Target, a DUF4286 domain-containing protein from Bacteroidota: MIIYNVTIQVDWSIHEDWLQWMNSVHIPETLNTGMFTHHRLVRLLEVEETDGPTYAVQYFTPTVFNYHQFKDNFSGYIRQKEIENWGDKMISFATVMQVVDEV

Starting binder, a nanobody: QVQLQESGGGLVQPGGSLRLSCTASESISSDSIVGWYRQISGKERELVARIFLGVDRTDYSDSVKGRFTITRDNTKNTVYLQMNSLKRGDTAVYYCNAKWVTPIGLYDIWGQGTQVTVSS

Numbering runs sequentially along each chain, not by an antibody scheme. The site spans a target helix (R79, Q80, I83), strands (Q9, I91 to F93) and loop residues (D51, G87, D88). The binder's CDR2 lies against the helix and its CDR3 against the strands, while its R50 and K99 form salt bridges with target D88.

All structures and changes in binding here are predicted, not measured. Every change is made in the binder, and each variant is compared with the baseline, the best design so far.

## Variant 1

Does G54V+R57L+V101L compromise recognition of the target? No, predicted recognition improves greatly. In CDR2, V54 adds packing against target R79, and L57 still rests on target Q80 and I83, though without arginine's hydrogen bond. In CDR3, the longer L101 reaches target T7 and I8 while leaving S92. Binder D31 also gains a salt bridge to target R79. Broader nonpolar contact may help, but no change is tested alone. All three enter the baseline.

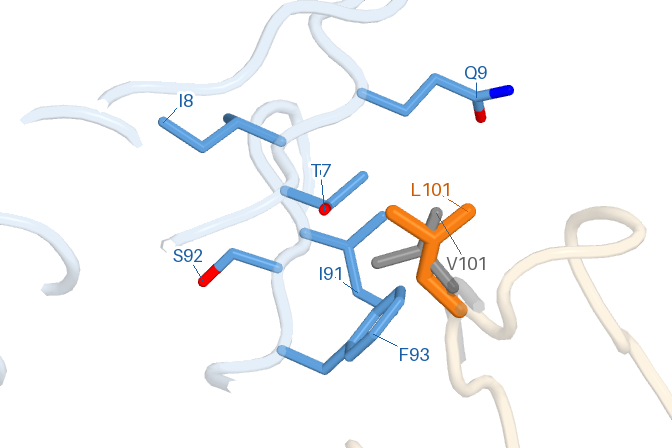
V101L beside target T7, I8, Q9 and I91 to F93, with the old side chain gray, the new one orange and target residues blue. Each close-up shows one of several predicted models, with close polar atoms joined by dashes; only those that persist from model to model count as bonds in the text.

## Variant 2

Does the R50A+P103L+L106E variant hold onto the target as well as before? No, it is predicted to hold far less well, with no reliable placement. Alanine cannot make R50's salt bridge to target D88, and glutamate puts a charge where L106 meets the nonpolar target I91. Either could be costly.

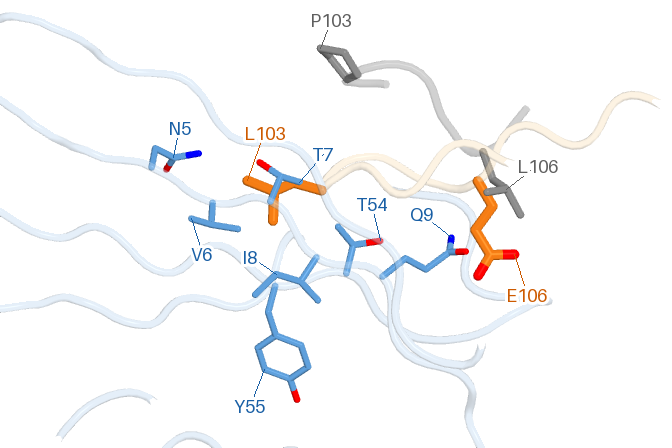
L106E and P103L laid onto the baseline pose, near target T7, I8 and Q9.

## Variant 3

Does D31E+V55Q+K99S+L101R compromise binding relative to the baseline? Yes, severely in the prediction, which leaves the binder's position uncertain. S99 lacks the charge that pairs with target D88, and R101 would bring a charge into the strand patch around target I91 and F93. Both are plausible causes.

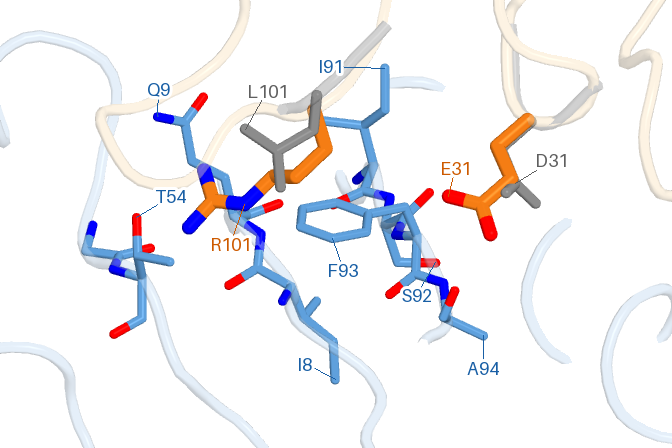
L101R and D31E laid onto the baseline pose, near target Q9, I91 and F93.

## Variant 4

Would V54I+L57A+T102I improve, impair or maintain binding? It likely impairs it, according to the model. I54 keeps the contact with target R79, and position 102 still only grazes target F93. The short A57 retains target I83 but loses Q80, suggesting that this position needs more reach.

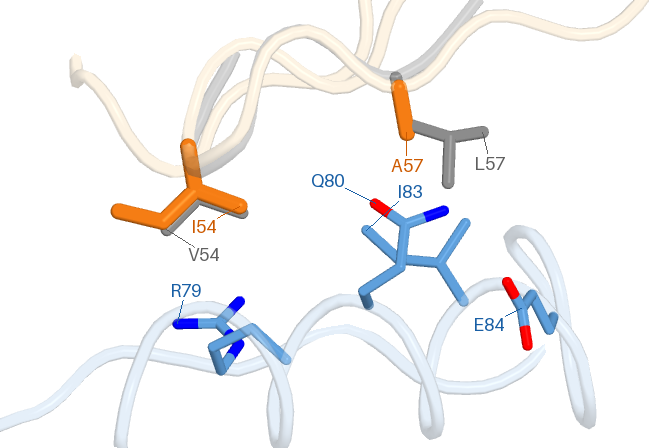
L57A and V54I beside target R79, Q80, I83 and E84.

## Variant 5

Does F52M+V54A+T102D+L106F tend to improve or spoil binding? It is predicted to spoil it badly. M52 trades target G87 for R79, which the shortened A54 now hardly reaches. F106 adds contacts with target Q9 and D51, but these apparently cannot offset the changes in CDR2 or the new charge at 102.

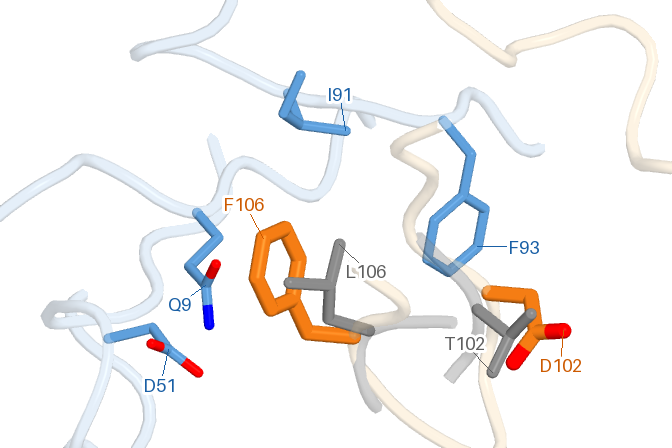
L106F and T102D beside target Q9, D51, I91 and F93.

## Variant 6

Does F52Y+V54K+W100I compromise recognition? Yes, predicted recognition falls sharply, and no dependable complex emerges. K54 would set a positive charge beside target R79, so repulsion is one possibility. W100 only brushes target I91 but might support the binder's CDR3. The effect of Y52 cannot be separated from these.

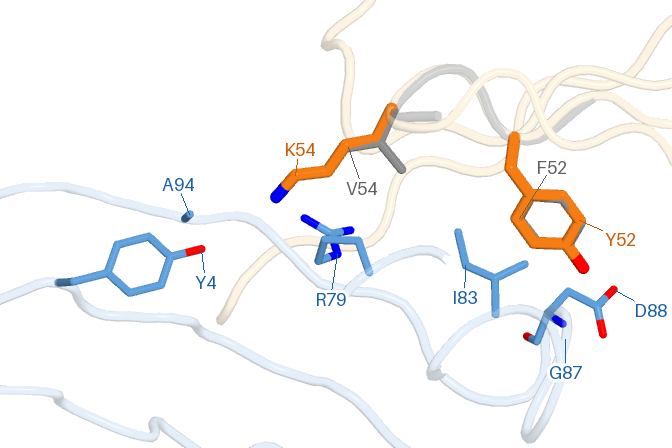
F52Y and V54K laid onto the baseline pose, near target R79, I83, G87 and D88.

## Variant 7

Does D31V+T102S+P103L hold on as well as the baseline? No, the modelled hold is weaker. In CDR1, V31 gives up both the salt bridge to target R79 and the packing on target F93. The contacts at 102 and 103 are unchanged, which points toward the lost acid.

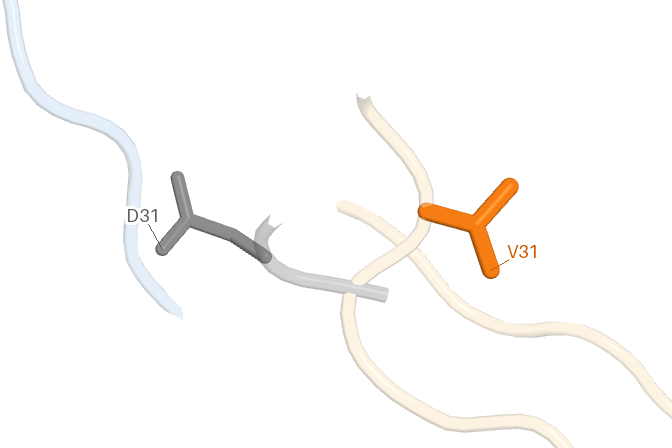
D31V, with the old binder laid onto the new pose and no target residue close enough to draw.

## Variant 8

Does D31E+F52Y+K99R+T102S compromise binding? No, it is a predicted improvement. E31 preserves the contacts with target R79 and F93. Y52 keeps its ring on target I83 and G87 and adds a hydrogen bond to the backbone of target D88. R99 bonds to that backbone too, while keeping the salt bridge. S102 remains peripheral.

The added hydrogen bonds may explain the gain. D31E and F52Y also appear in variants 3 and 6, so their companions evidently matter. All four changes join the baseline.

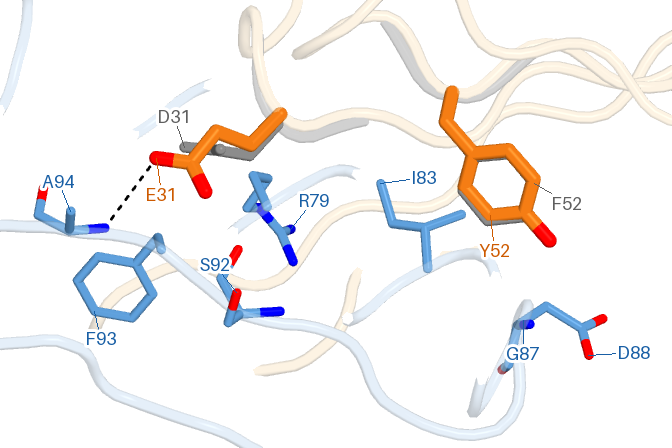
D31E and F52Y beside target R79, I83, G87, D88 and F93.

## Variant 9

Would E31Y+I33L+L57F+S102D improve, impair or maintain binding? The prediction is a large impairment, with no settled binding position. Tyrosine cannot replace E31's salt bridge to target R79. L33 and F57 would also alter the shapes presented to target D88 and the helix, so the cause is unresolved.

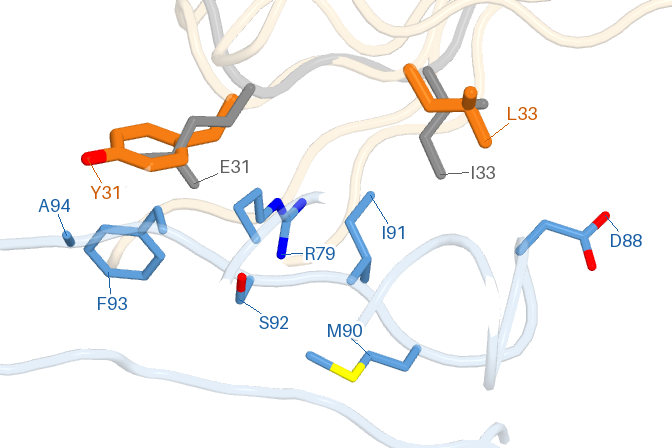
E31Y and I33L near target R79, D88, I91 and F93.

## Variant 10

Does E31N+I33W+V54L+L106R tend to help or spoil binding? It is expected to spoil it considerably. W33 gains contacts with target I83 and G87, and R106 forms a salt bridge with target D51. However, N31 and L54 only skim target R79, and binder Y52 and R99 lose their hydrogen bonds to the target D88 backbone. The bulky tryptophan may crowd its neighbors.

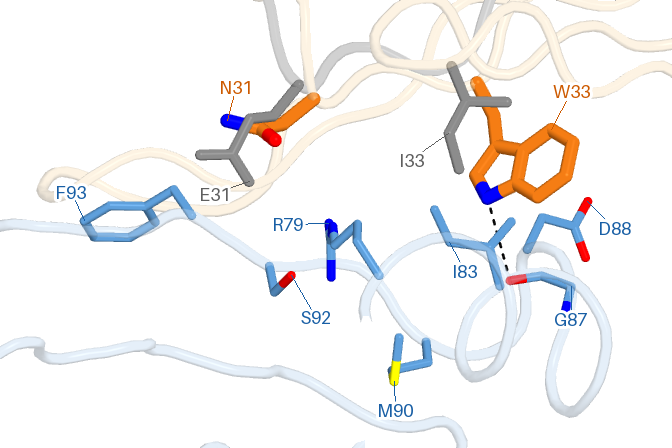
I33W and E31N near target R79, I83, G87 and D88.

## Variant 11

Does E31Y+I33F+W100Y+P103A compromise recognition? Yes, heavily in the model, which cannot place the binder with confidence. The acid facing target R79 is again gone, and F33 would add bulk beside target D88. Removing P103, which rests on target F93, might also loosen CDR3.

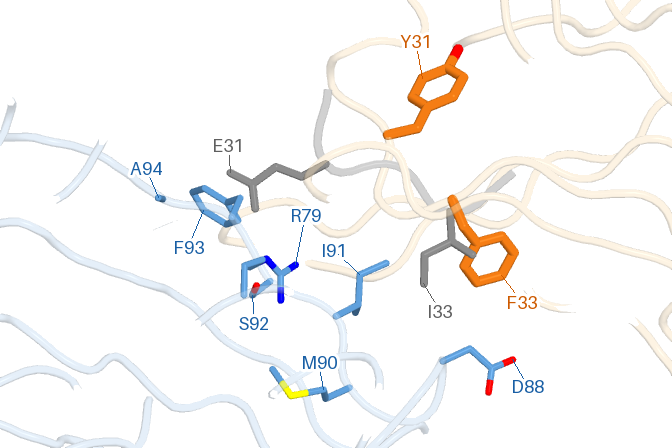
E31Y and I33F laid onto the baseline pose, near target R79, D88 and F93.

## Variant 12

Does E31L+Y52F+L101I+P103R hold on as well as the baseline? No, the predicted hold is far weaker and the arrangement uncertain. L31 has no charge for target R79, and F52 lacks the hydroxyl that can bond to the target D88 backbone. I101 branches differently from leucine and may suit the strands less well.

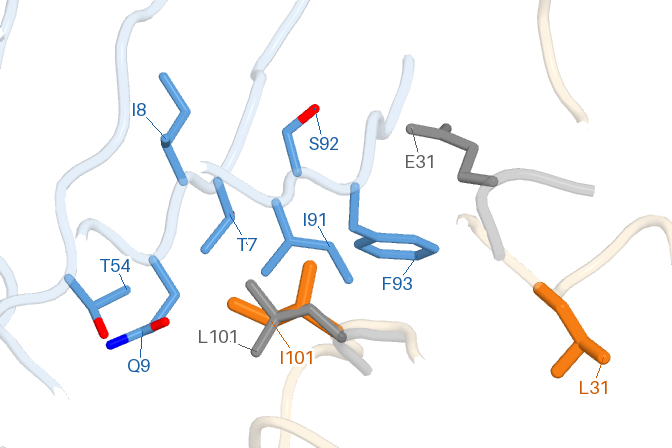
L101I and E31L near target T7, I8, Q9, I91 and F93.

## Variant 13

Does I33K+L101F+L106F compromise binding? Yes, the computed loss is large. K33 forms a salt bridge with target D88, F101 extends to target T54, and F106 stays on target I91. Meanwhile binder Y52 loses its hydrogen bond, and binder V54 leaves target R79. A third positive charge around D88, or the larger rings, may disturb the fit.

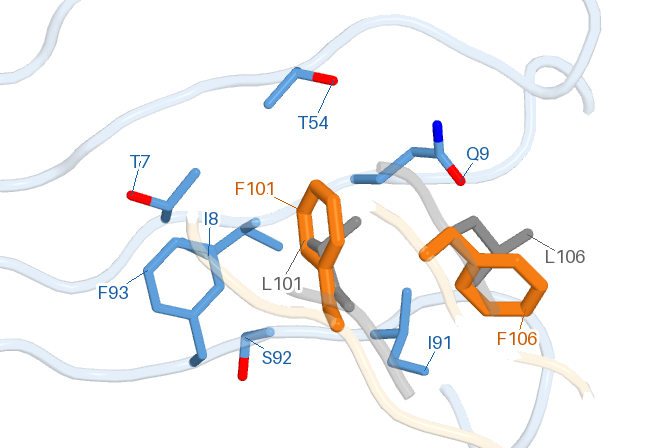
L101F and L106F beside target Q9, T54, I91 and F93.

## Variant 14

Would E31D+Y52E+S102G improve, impair or maintain binding? It likely impairs it greatly, and the model finds no convincing complex. D31 already pairs with target R79 in variant 1, so suspicion falls more on E52, which removes the ring from target I83 and brings an acid near target D88. G102 could also make CDR3 more flexible.

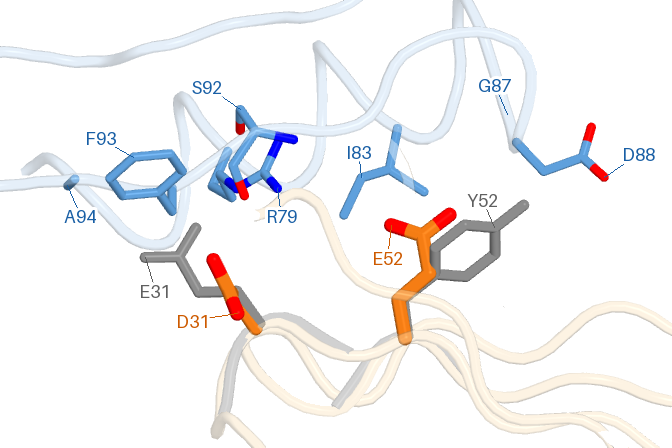
Y52E and E31D laid onto the baseline pose, near target R79, I83, G87 and D88.

## Variant 15

Does E31I+R50K+L106T tend to improve or spoil binding? It is predicted to spoil it substantially. I31 makes no lasting contact with the target. K50 keeps the salt bridge to target D88 but loses arginine's packing, and T106 exchanges packing on target I91 for a hydrogen bond to target Q9. These losses could add up.

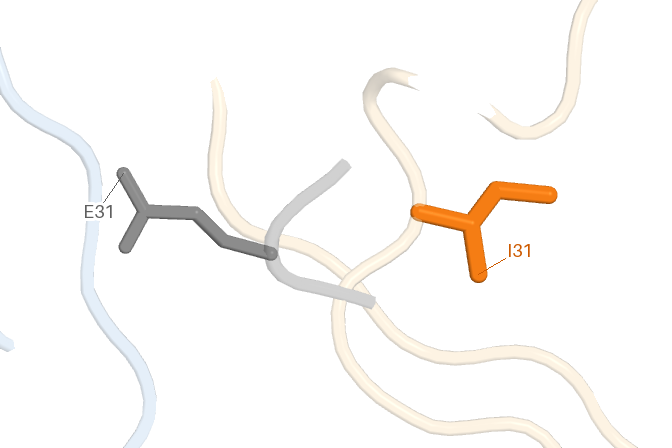
E31I, with the old binder laid onto the new pose and no target residue close enough to draw.

## Variant 16

Does I33L+V55T+P103L+L106V compromise recognition? Yes, predicted recognition is much poorer. L33 and L103 keep their contacts, and T55 adds target I83 to R79. The shorter V106 loses target I91, binder L101 loses target Q9, and binder R99 loses its salt bridge to target D88. The contacts do not reveal which change is responsible.

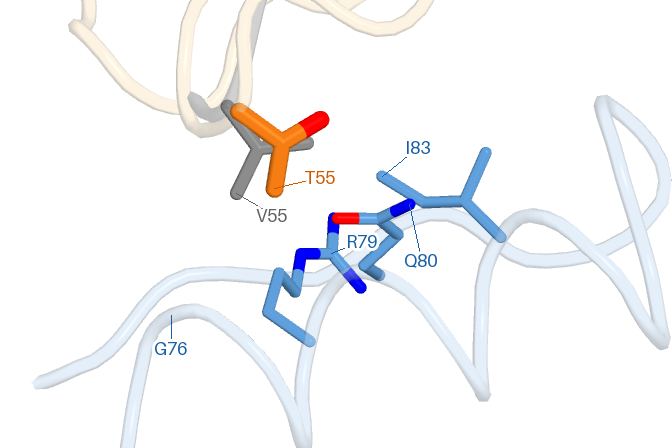
V55T beside target G76, R79, Q80 and I83.

## What the target wants

Variant 8 is the best design overall. It carries D31E+F52Y+G54V+R57L+K99R+V101L+T102S and is predicted to bind far better than the start, with moderate confidence in its interface.

Its sequence: QVQLQESGGGLVQPGGSLRLSCTASESISSESIVGWYRQISGKERELVARIYLVVDLTDYSDSVKGRFTITRDNTKNTVYLQMNSLKRGDTAVYYCNARWLSPIGLYDIWGQGTQVTVSS

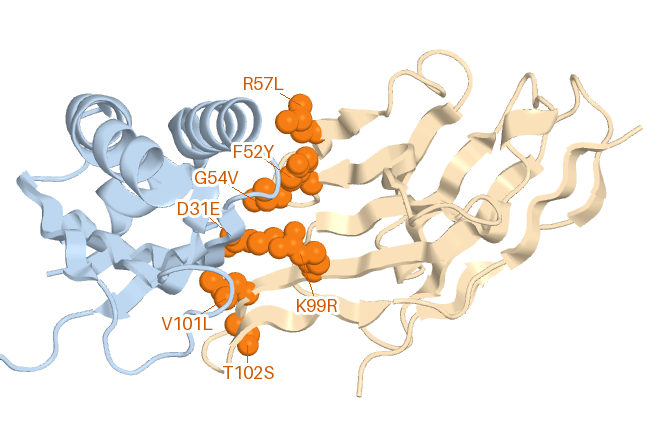
The whole final complex, with the target pale blue, the binder pale orange and side chains that differ from the start as orange spheres.

The predictions favor a binder that meets two target charges. Target D88 is served by binder arginines at 50 and 99, with Y52 and R99 hydrogen bonding to its backbone. Target R79 pairs with an acid at binder position 31, and every variant lacking that acid fares worse.

Around these, the predictions favor moderately sized nonpolar side chains on the binder: I33 beside target D88, V54, V55 and L57 along the helix, and L101, P103 and L106 on the strands. Position 102 contributes little direct contact.

They disfavor variants with added bulk at 33, charge at 52, 54 or 101, or alanine at 54 or 57, although these changes are only seen in combinations. Extra contacts elsewhere, even new salt bridges, are not predicted to make up for disturbing those with target R79 and D88.